Nanobody substitutions at an interface with D-lactate dehydratase

The target, D-lactate dehydratase from leotiomyceta: MAPKILFVLTSHNKLGNLDKPTGWYLPELAHPYHVLHSKADITVASPAGGESPLDPASIEASKDDTVSQDFLKNNESVWKTTQKLDSFLGKANDFDAIFYVGGHGPMFDLVDSPTSQQLIKEFWEAGKIVSAVCHAPAVFYDVKLSDGSLLVAGKEVTAFTNEEEEQVGLTKAVPFLPEDALQKASGGKFVKTQPWGEKVVVQGKLITGQNPASATGVGEAIAKALGV

The starting nanobody (VHH), numbered sequentially along the chain: EVQLVESGGGLVQPGGSLTLSCAASGFLVSRVFTAWYRQAPGKKRELVAGIASRSLRFYADSVKGRFTISRDNAKNSVYLQMNSLRAEDTAVYYCAALIKDESTGIQTYYWGQGTLVTVSS

All structures and effects here came from comparing computed predictions of the interface, and none was measured.

Step 1. Tryptophan in place of Tyr109, in the binder's CDR3, was expected to hurt greatly. The tyrosine had rested against target Gln194 and hydrogen-bonded to the backbone of Pro195, whereas no reliable pose emerged with tryptophan. The larger ring, which has no hydroxyl, probably could not reproduce that arrangement.

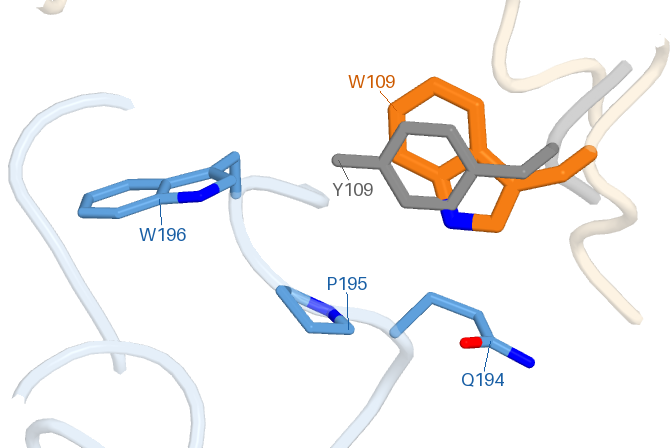
Tryptophan in place of binder Tyr109, with the old side chain in gray, the new one in orange, and target Gln194, Pro195 and Trp196 in blue. Each close-up shows one of several predicted models, with close polar atoms joined by dashes; some don't hold up in repeat predictions, and the text doesn't count them.

Step 2. With serine in place of Arg54, in CDR2, the modelled interface improved greatly. Arginine had lain against target His31, while serine only grazed Asp64 and Asp65. Nearby, binder Leu56 gained contact with target Tyr25 and Pro212, so removing the long side chain may have let the loop settle more closely. This variant became the parent sequence.

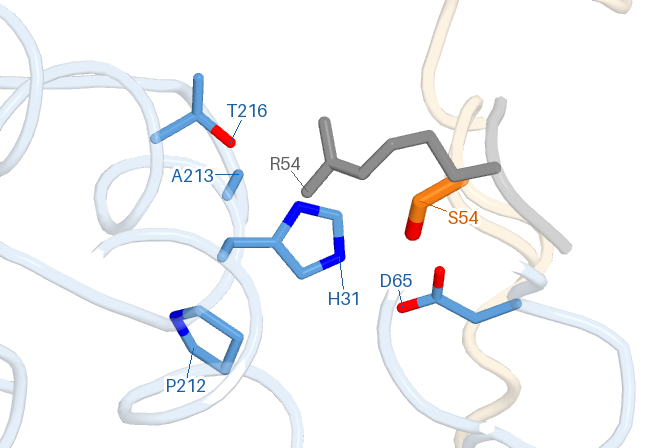
Serine in place of binder Arg54, with target His31, Asp65, Pro212 and Ala213.

Step 3. Tyrosine in place of Ser55, also in CDR2, made the modelled interface deteriorate sharply. Either side chain lay against target Asp64, so the contacts did not explain the loss. An aromatic ring may simply have been too bulky beside this acidic loop.

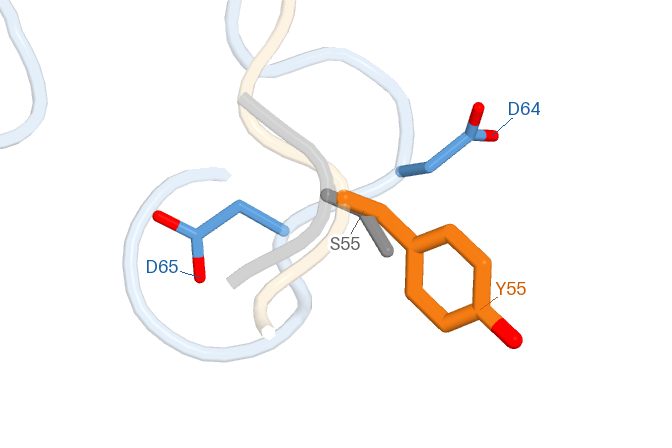
Tyrosine in place of binder Ser55, beside target Asp64 and Asp65.

Step 4. Threonine in place of Leu28 in CDR1, together with aspartate in place of Gln107 in CDR3, was expected to hurt badly. Position 28 had no consistent contact with the target before or after. Gln107 had hydrogen-bonded to target Thr193 and the backbone of Glu198 while lying against Gly197. Aspartate kept the Thr193 bond and leaned on Gln194, but lost the rest. This step alone could not divide the cost between the substitutions.

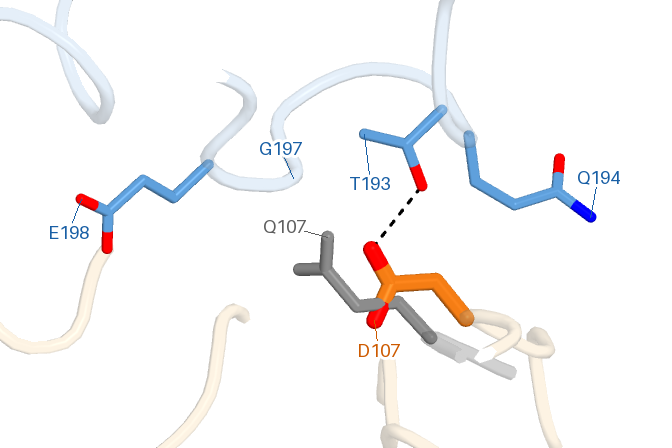
Aspartate in place of binder Gln107, with target Thr193, Gln194, Gly197 and Glu198.

Step 5. When CDR2 carried phenylalanine in place of Ser55 and tryptophan in place of Phe58, the modelled interface deteriorated severely. Serine's contact with target Asp64 gave way to glancing contacts with Ala61, Asp64 and Asp65. At position 58, the ring left target Trp196 for Gln167 and Val168. Either enlargement could have been responsible.

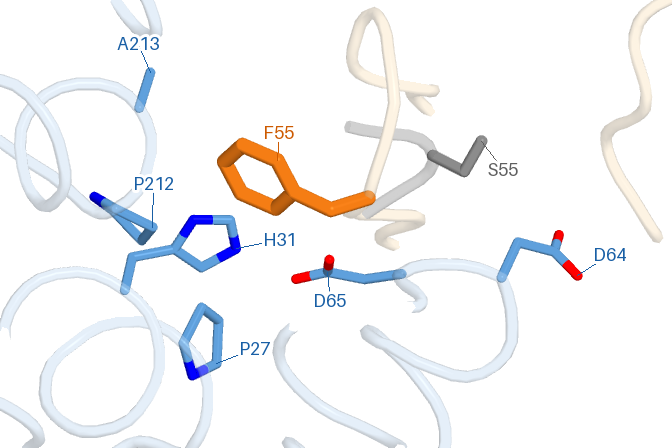
Phenylalanine in place of binder Ser55, among target Pro27, His31, Asp64, Asp65, Pro212 and Ala213.

Step 6. On its own, aspartate in place of Gln107 was expected to hurt. The hydrogen bond to target Thr193 survived, but the Gly197 and Glu198 contacts disappeared, and new packing of binder Arg57 against target Asp64 did not compensate. Aspartate is shorter, lacks an amide donor and may have been repelled by Glu198. The loss was milder than in step 4, suggesting that Thr28 had added an indirect cost there.

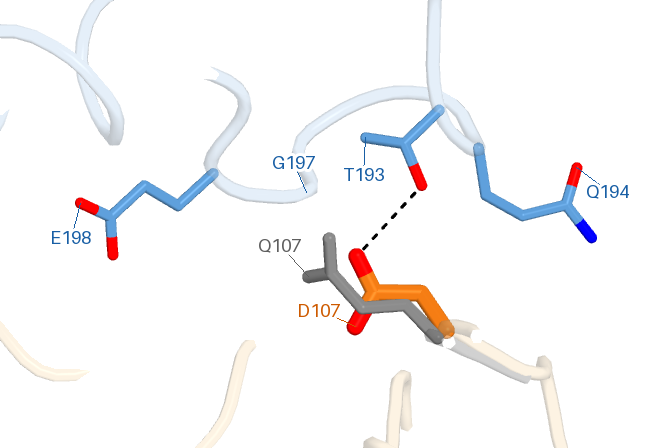
Aspartate in place of binder Gln107, near target Thr193, Gln194, Gly197 and Glu198.

Step 7. Asparagine in place of Gln107 caused a large deterioration in the modelled interface. The shorter amide still hydrogen-bonded to target Thr193 and the Glu198 backbone, but it rested on Gln194 instead of Gly197. Reaching the same partners with a shorter side chain may have strained the loop, although the contacts did not explain why it fared worse than aspartate.

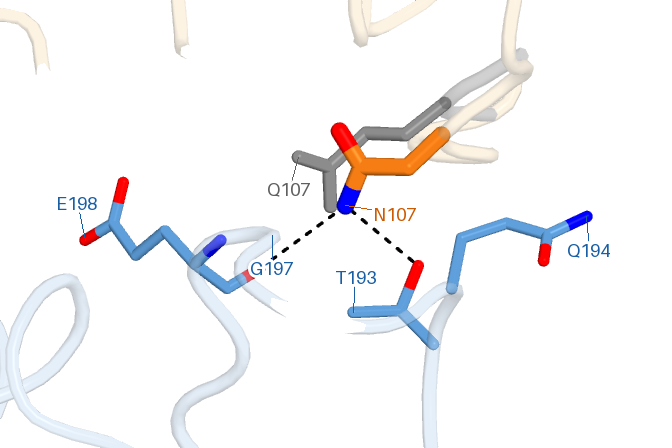
Asparagine in place of binder Gln107, with target Thr193, Gln194, Gly197 and Glu198.

Step 8. Phenylalanine in place of Ala52, in CDR2, was expected to help. Alanine had made no lasting contact, whereas the ring reached target Trp196 and Ala213, and binder Phe58 also gained contact with target Val168. The added bulk probably filled unused space beside a nonpolar surface. Phe52 joined Ser54 in the parent sequence.

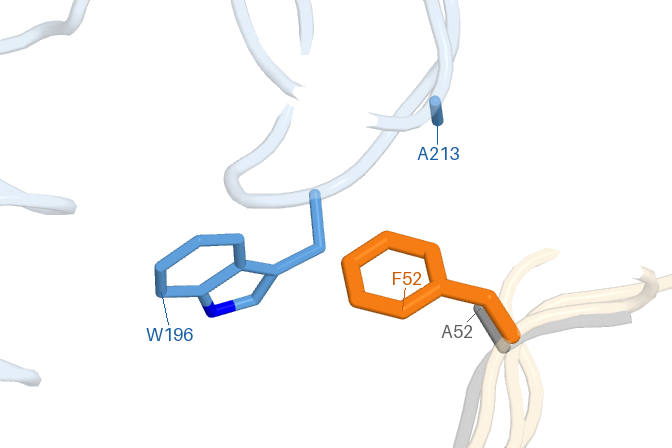
Phenylalanine in place of binder Ala52, with target Trp196 and Ala213.

Step 9. Glycine in place of Ser55 left the modelled interface essentially unchanged. Serine had sat against target Asp64, while glycine only brushed Ala61, Asp64 and Asp65, and binder Arg57 came near the like charge of target Lys63. Serine's side chain therefore seemed to contribute little, and smallness may have been what mattered here. The parent sequence kept Ser55.

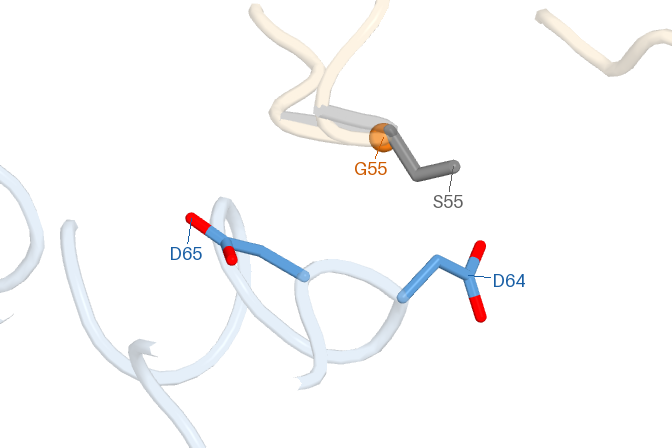
Glycine in place of binder Ser55, beside target Asp64 and Asp65.

Step 10. With phenylalanine in place of Leu56, in CDR2, the modelled interface deteriorated. Leucine had nestled among target Tyr25, Pro27, Ala61, Ser62 and Pro212. Phenylalanine lost Pro212 and kept the others, which suggested that a broad, flat ring fitted this site less well than a branched aliphatic group.

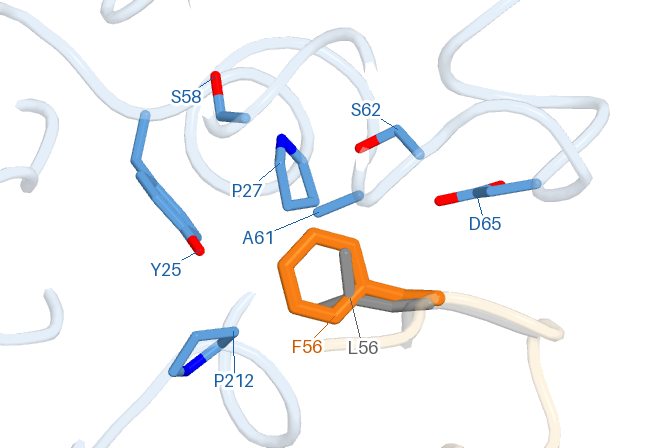
Phenylalanine in place of binder Leu56, among target Tyr25, Pro27, Ala61, Ser62 and Pro212.

Step 11. Arginine in place of Gln107 was expected to do considerable harm. It lay against target Gly197 and Glu198 and retained the hydrogen bond to the Glu198 backbone, but lost the one to Thr193. Although a positive charge might seem suited to a neighbouring glutamate, no salt bridge appeared. The side chain was perhaps too long to bridge the partners as glutamine had.

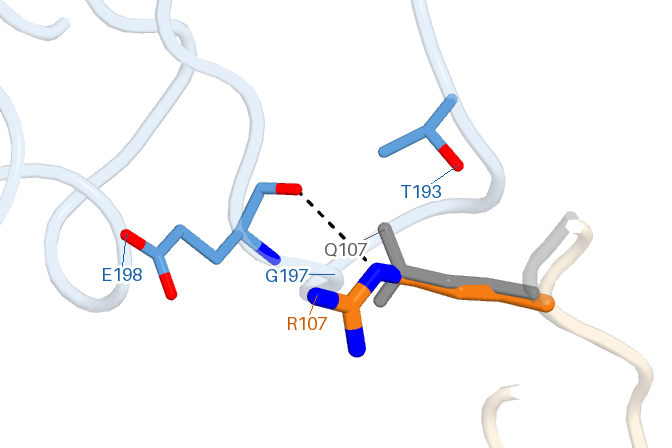
Arginine in place of binder Gln107, with target Thr193, Gly197 and Glu198.

Step 12. Leucine in place of Tyr109 made the modelled interface deteriorate. It only skimmed target Gln194 and had no polar group to offer the Pro195 backbone. Together with step 1, this implied that hydrophobic bulk was not enough, and that the position suited tyrosine's combination of ring size and hydroxyl.

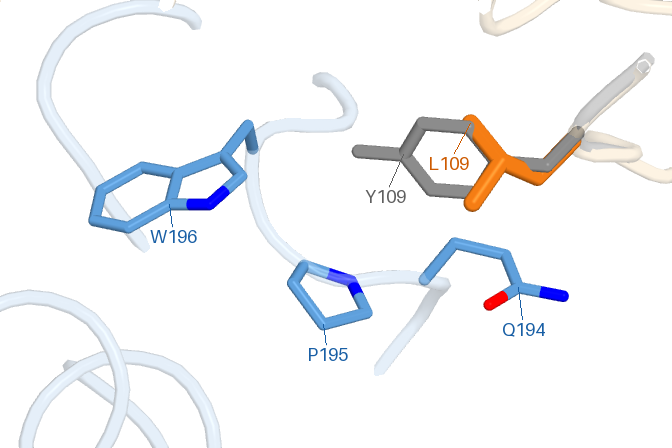
Leucine in place of binder Tyr109, near target Gln194, Pro195 and Trp196.

Step 13. Valine in place of Gln107 was expected to hurt severely. It touched target Gln194 but gave up the Gly197 contact and the hydrogen bonds to Thr193 and Glu198. A short, nonpolar side chain presumably left those polar groups without a partner on the binder.

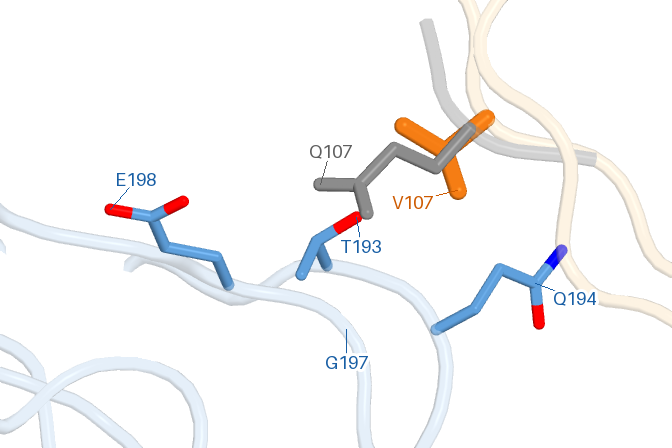
Valine in place of binder Gln107, with target Thr193, Gln194, Gly197 and Glu198.

Step 14. Tyrosine in place of Leu56 brought a steep deterioration in the modelled interface. This happened even though it kept all of leucine's neighbours and added a hydrogen bond to target Tyr25. Binder Arg57, however, now pressed against the positively charged target Lys63. The large ring may have crowded the site and pushed the loop toward that repulsion.

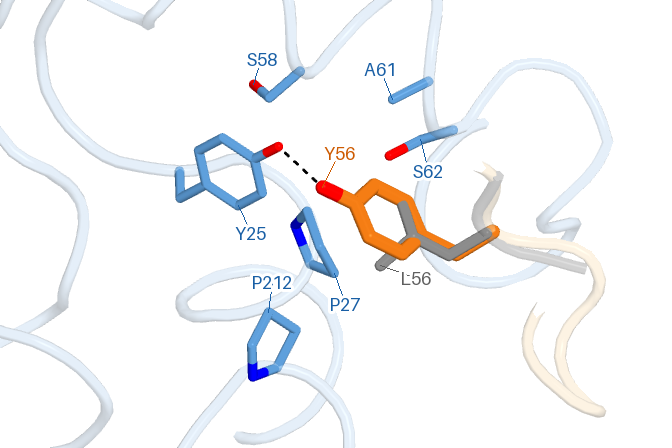
Tyrosine in place of binder Leu56, among target Tyr25, Pro27, Ala61, Ser62 and Pro212.

Step 15. Threonine in place of Gln107 was expected to hurt. It made only faint contact with target Thr193 and Gln194, and glutamine's hydrogen bonds were gone. Polarity without reach was apparently insufficient, though the contacts did not show why threonine cost less than asparagine or valine.

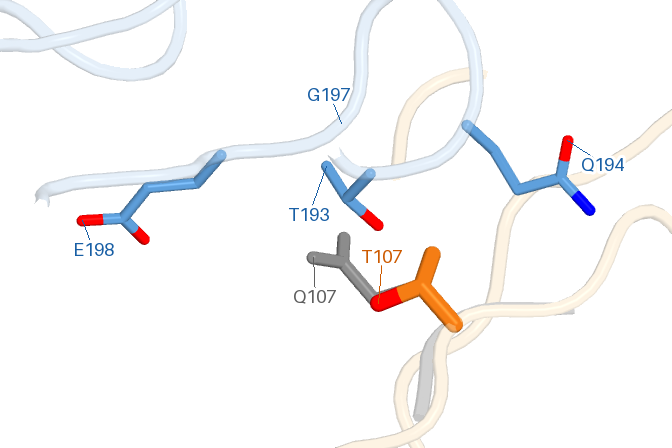
Threonine in place of binder Gln107, near target Thr193, Gln194, Gly197 and Glu198.

Step 16. Isoleucine in place of Leu98, in CDR3, was expected to make no real difference. The contact moved from target Gln194 to Trp196, plausibly an even trade between nonpolar side chains of equal size. Leu98 stayed in the parent sequence.

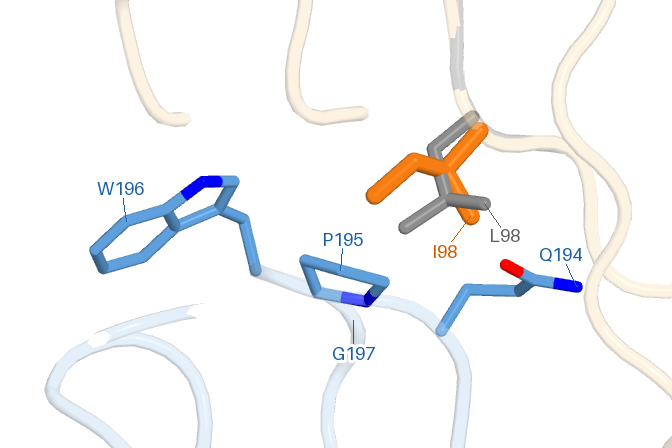
Isoleucine in place of binder Leu98, with target Gln194, Pro195, Trp196 and Gly197.

Step 17. With valine in place of Leu56 and isoleucine in place of Phe58, the modelled interface improved. Valine kept target Pro27 and Ser62, released Tyr25, Ala61 and Pro212, and gained Asp65. Isoleucine stayed against target Trp196 but left Val168. Meanwhile, binder Phe52 reached target Pro212, and binder Asp61 formed a backbone-to-backbone hydrogen bond with target Val168. The smaller side chains may have let their neighbours approach more closely, but neither was tested alone, so the credit belonged to the pair. Both were carried forward.

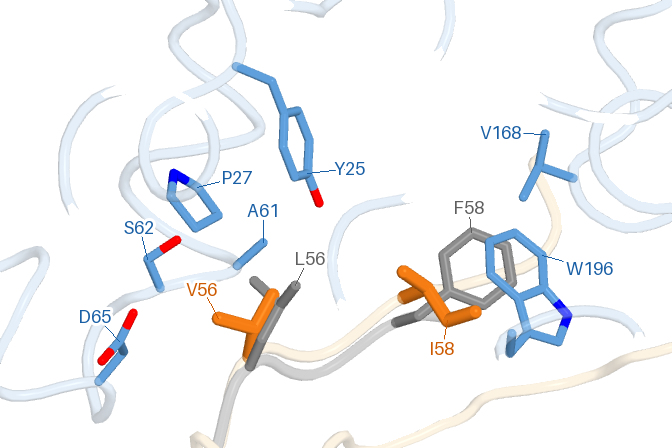
Valine in place of binder Leu56 and isoleucine in place of binder Phe58, with target Tyr25, Pro27, Ser62, Asp65, Val168 and Trp196.

The best design overall combined Phe52, Ser54, Val56 and Ile58, all in CDR2. Its interface was predicted with confidence and was greatly improved over that of the starting nanobody.

Its sequence: EVQLVESGGGLVQPGGSLTLSCAASGFLVSRVFTAWYRQAPGKKRELVAGIFSSSVRIYADSVKGRFTISRDNAKNSVYLQMNSLRAEDTAVYYCAALIKDESTGIQTYYWGQGTLVTVSS

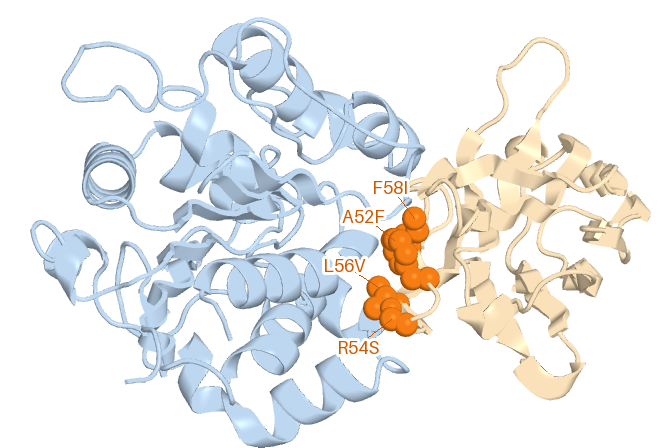
The whole final complex, with the target in pale blue, the binder in pale orange and the side chains that differ from the start as orange spheres.

Taken together, the predictions favored a binder that surrounded target Trp196 with nonpolar side chains, here Phe33, Leu47, Phe52 and Ile58. Position 52 rewarded an aromatic ring, which also covered target Pro212 and Ala213. Elsewhere in CDR2, the favored residues were compact: serine at 54, serine or glycine at 55, and branched aliphatic groups at 56 and 58 together. In CDR3, the predictions favored precise polar matches, with Gln107 spanning target Thr193 and the Glu198 backbone, and Tyr109 reaching the backbone of target Pro195. Binder position 98 accepted leucine or isoleucine.

Other modelled contacts were never tested by substitution. Binder Tyr37 hydrogen-bonded to target Gln167, and binder Lys44, Arg57 and Asp61 formed salt bridges with target Glu166, Asp64 and Lys20, respectively. The choices the predictions argued against in the binder were arginine at 54, aromatic rings at 55 or 56, and every replacement tried for Gln107 or Tyr109.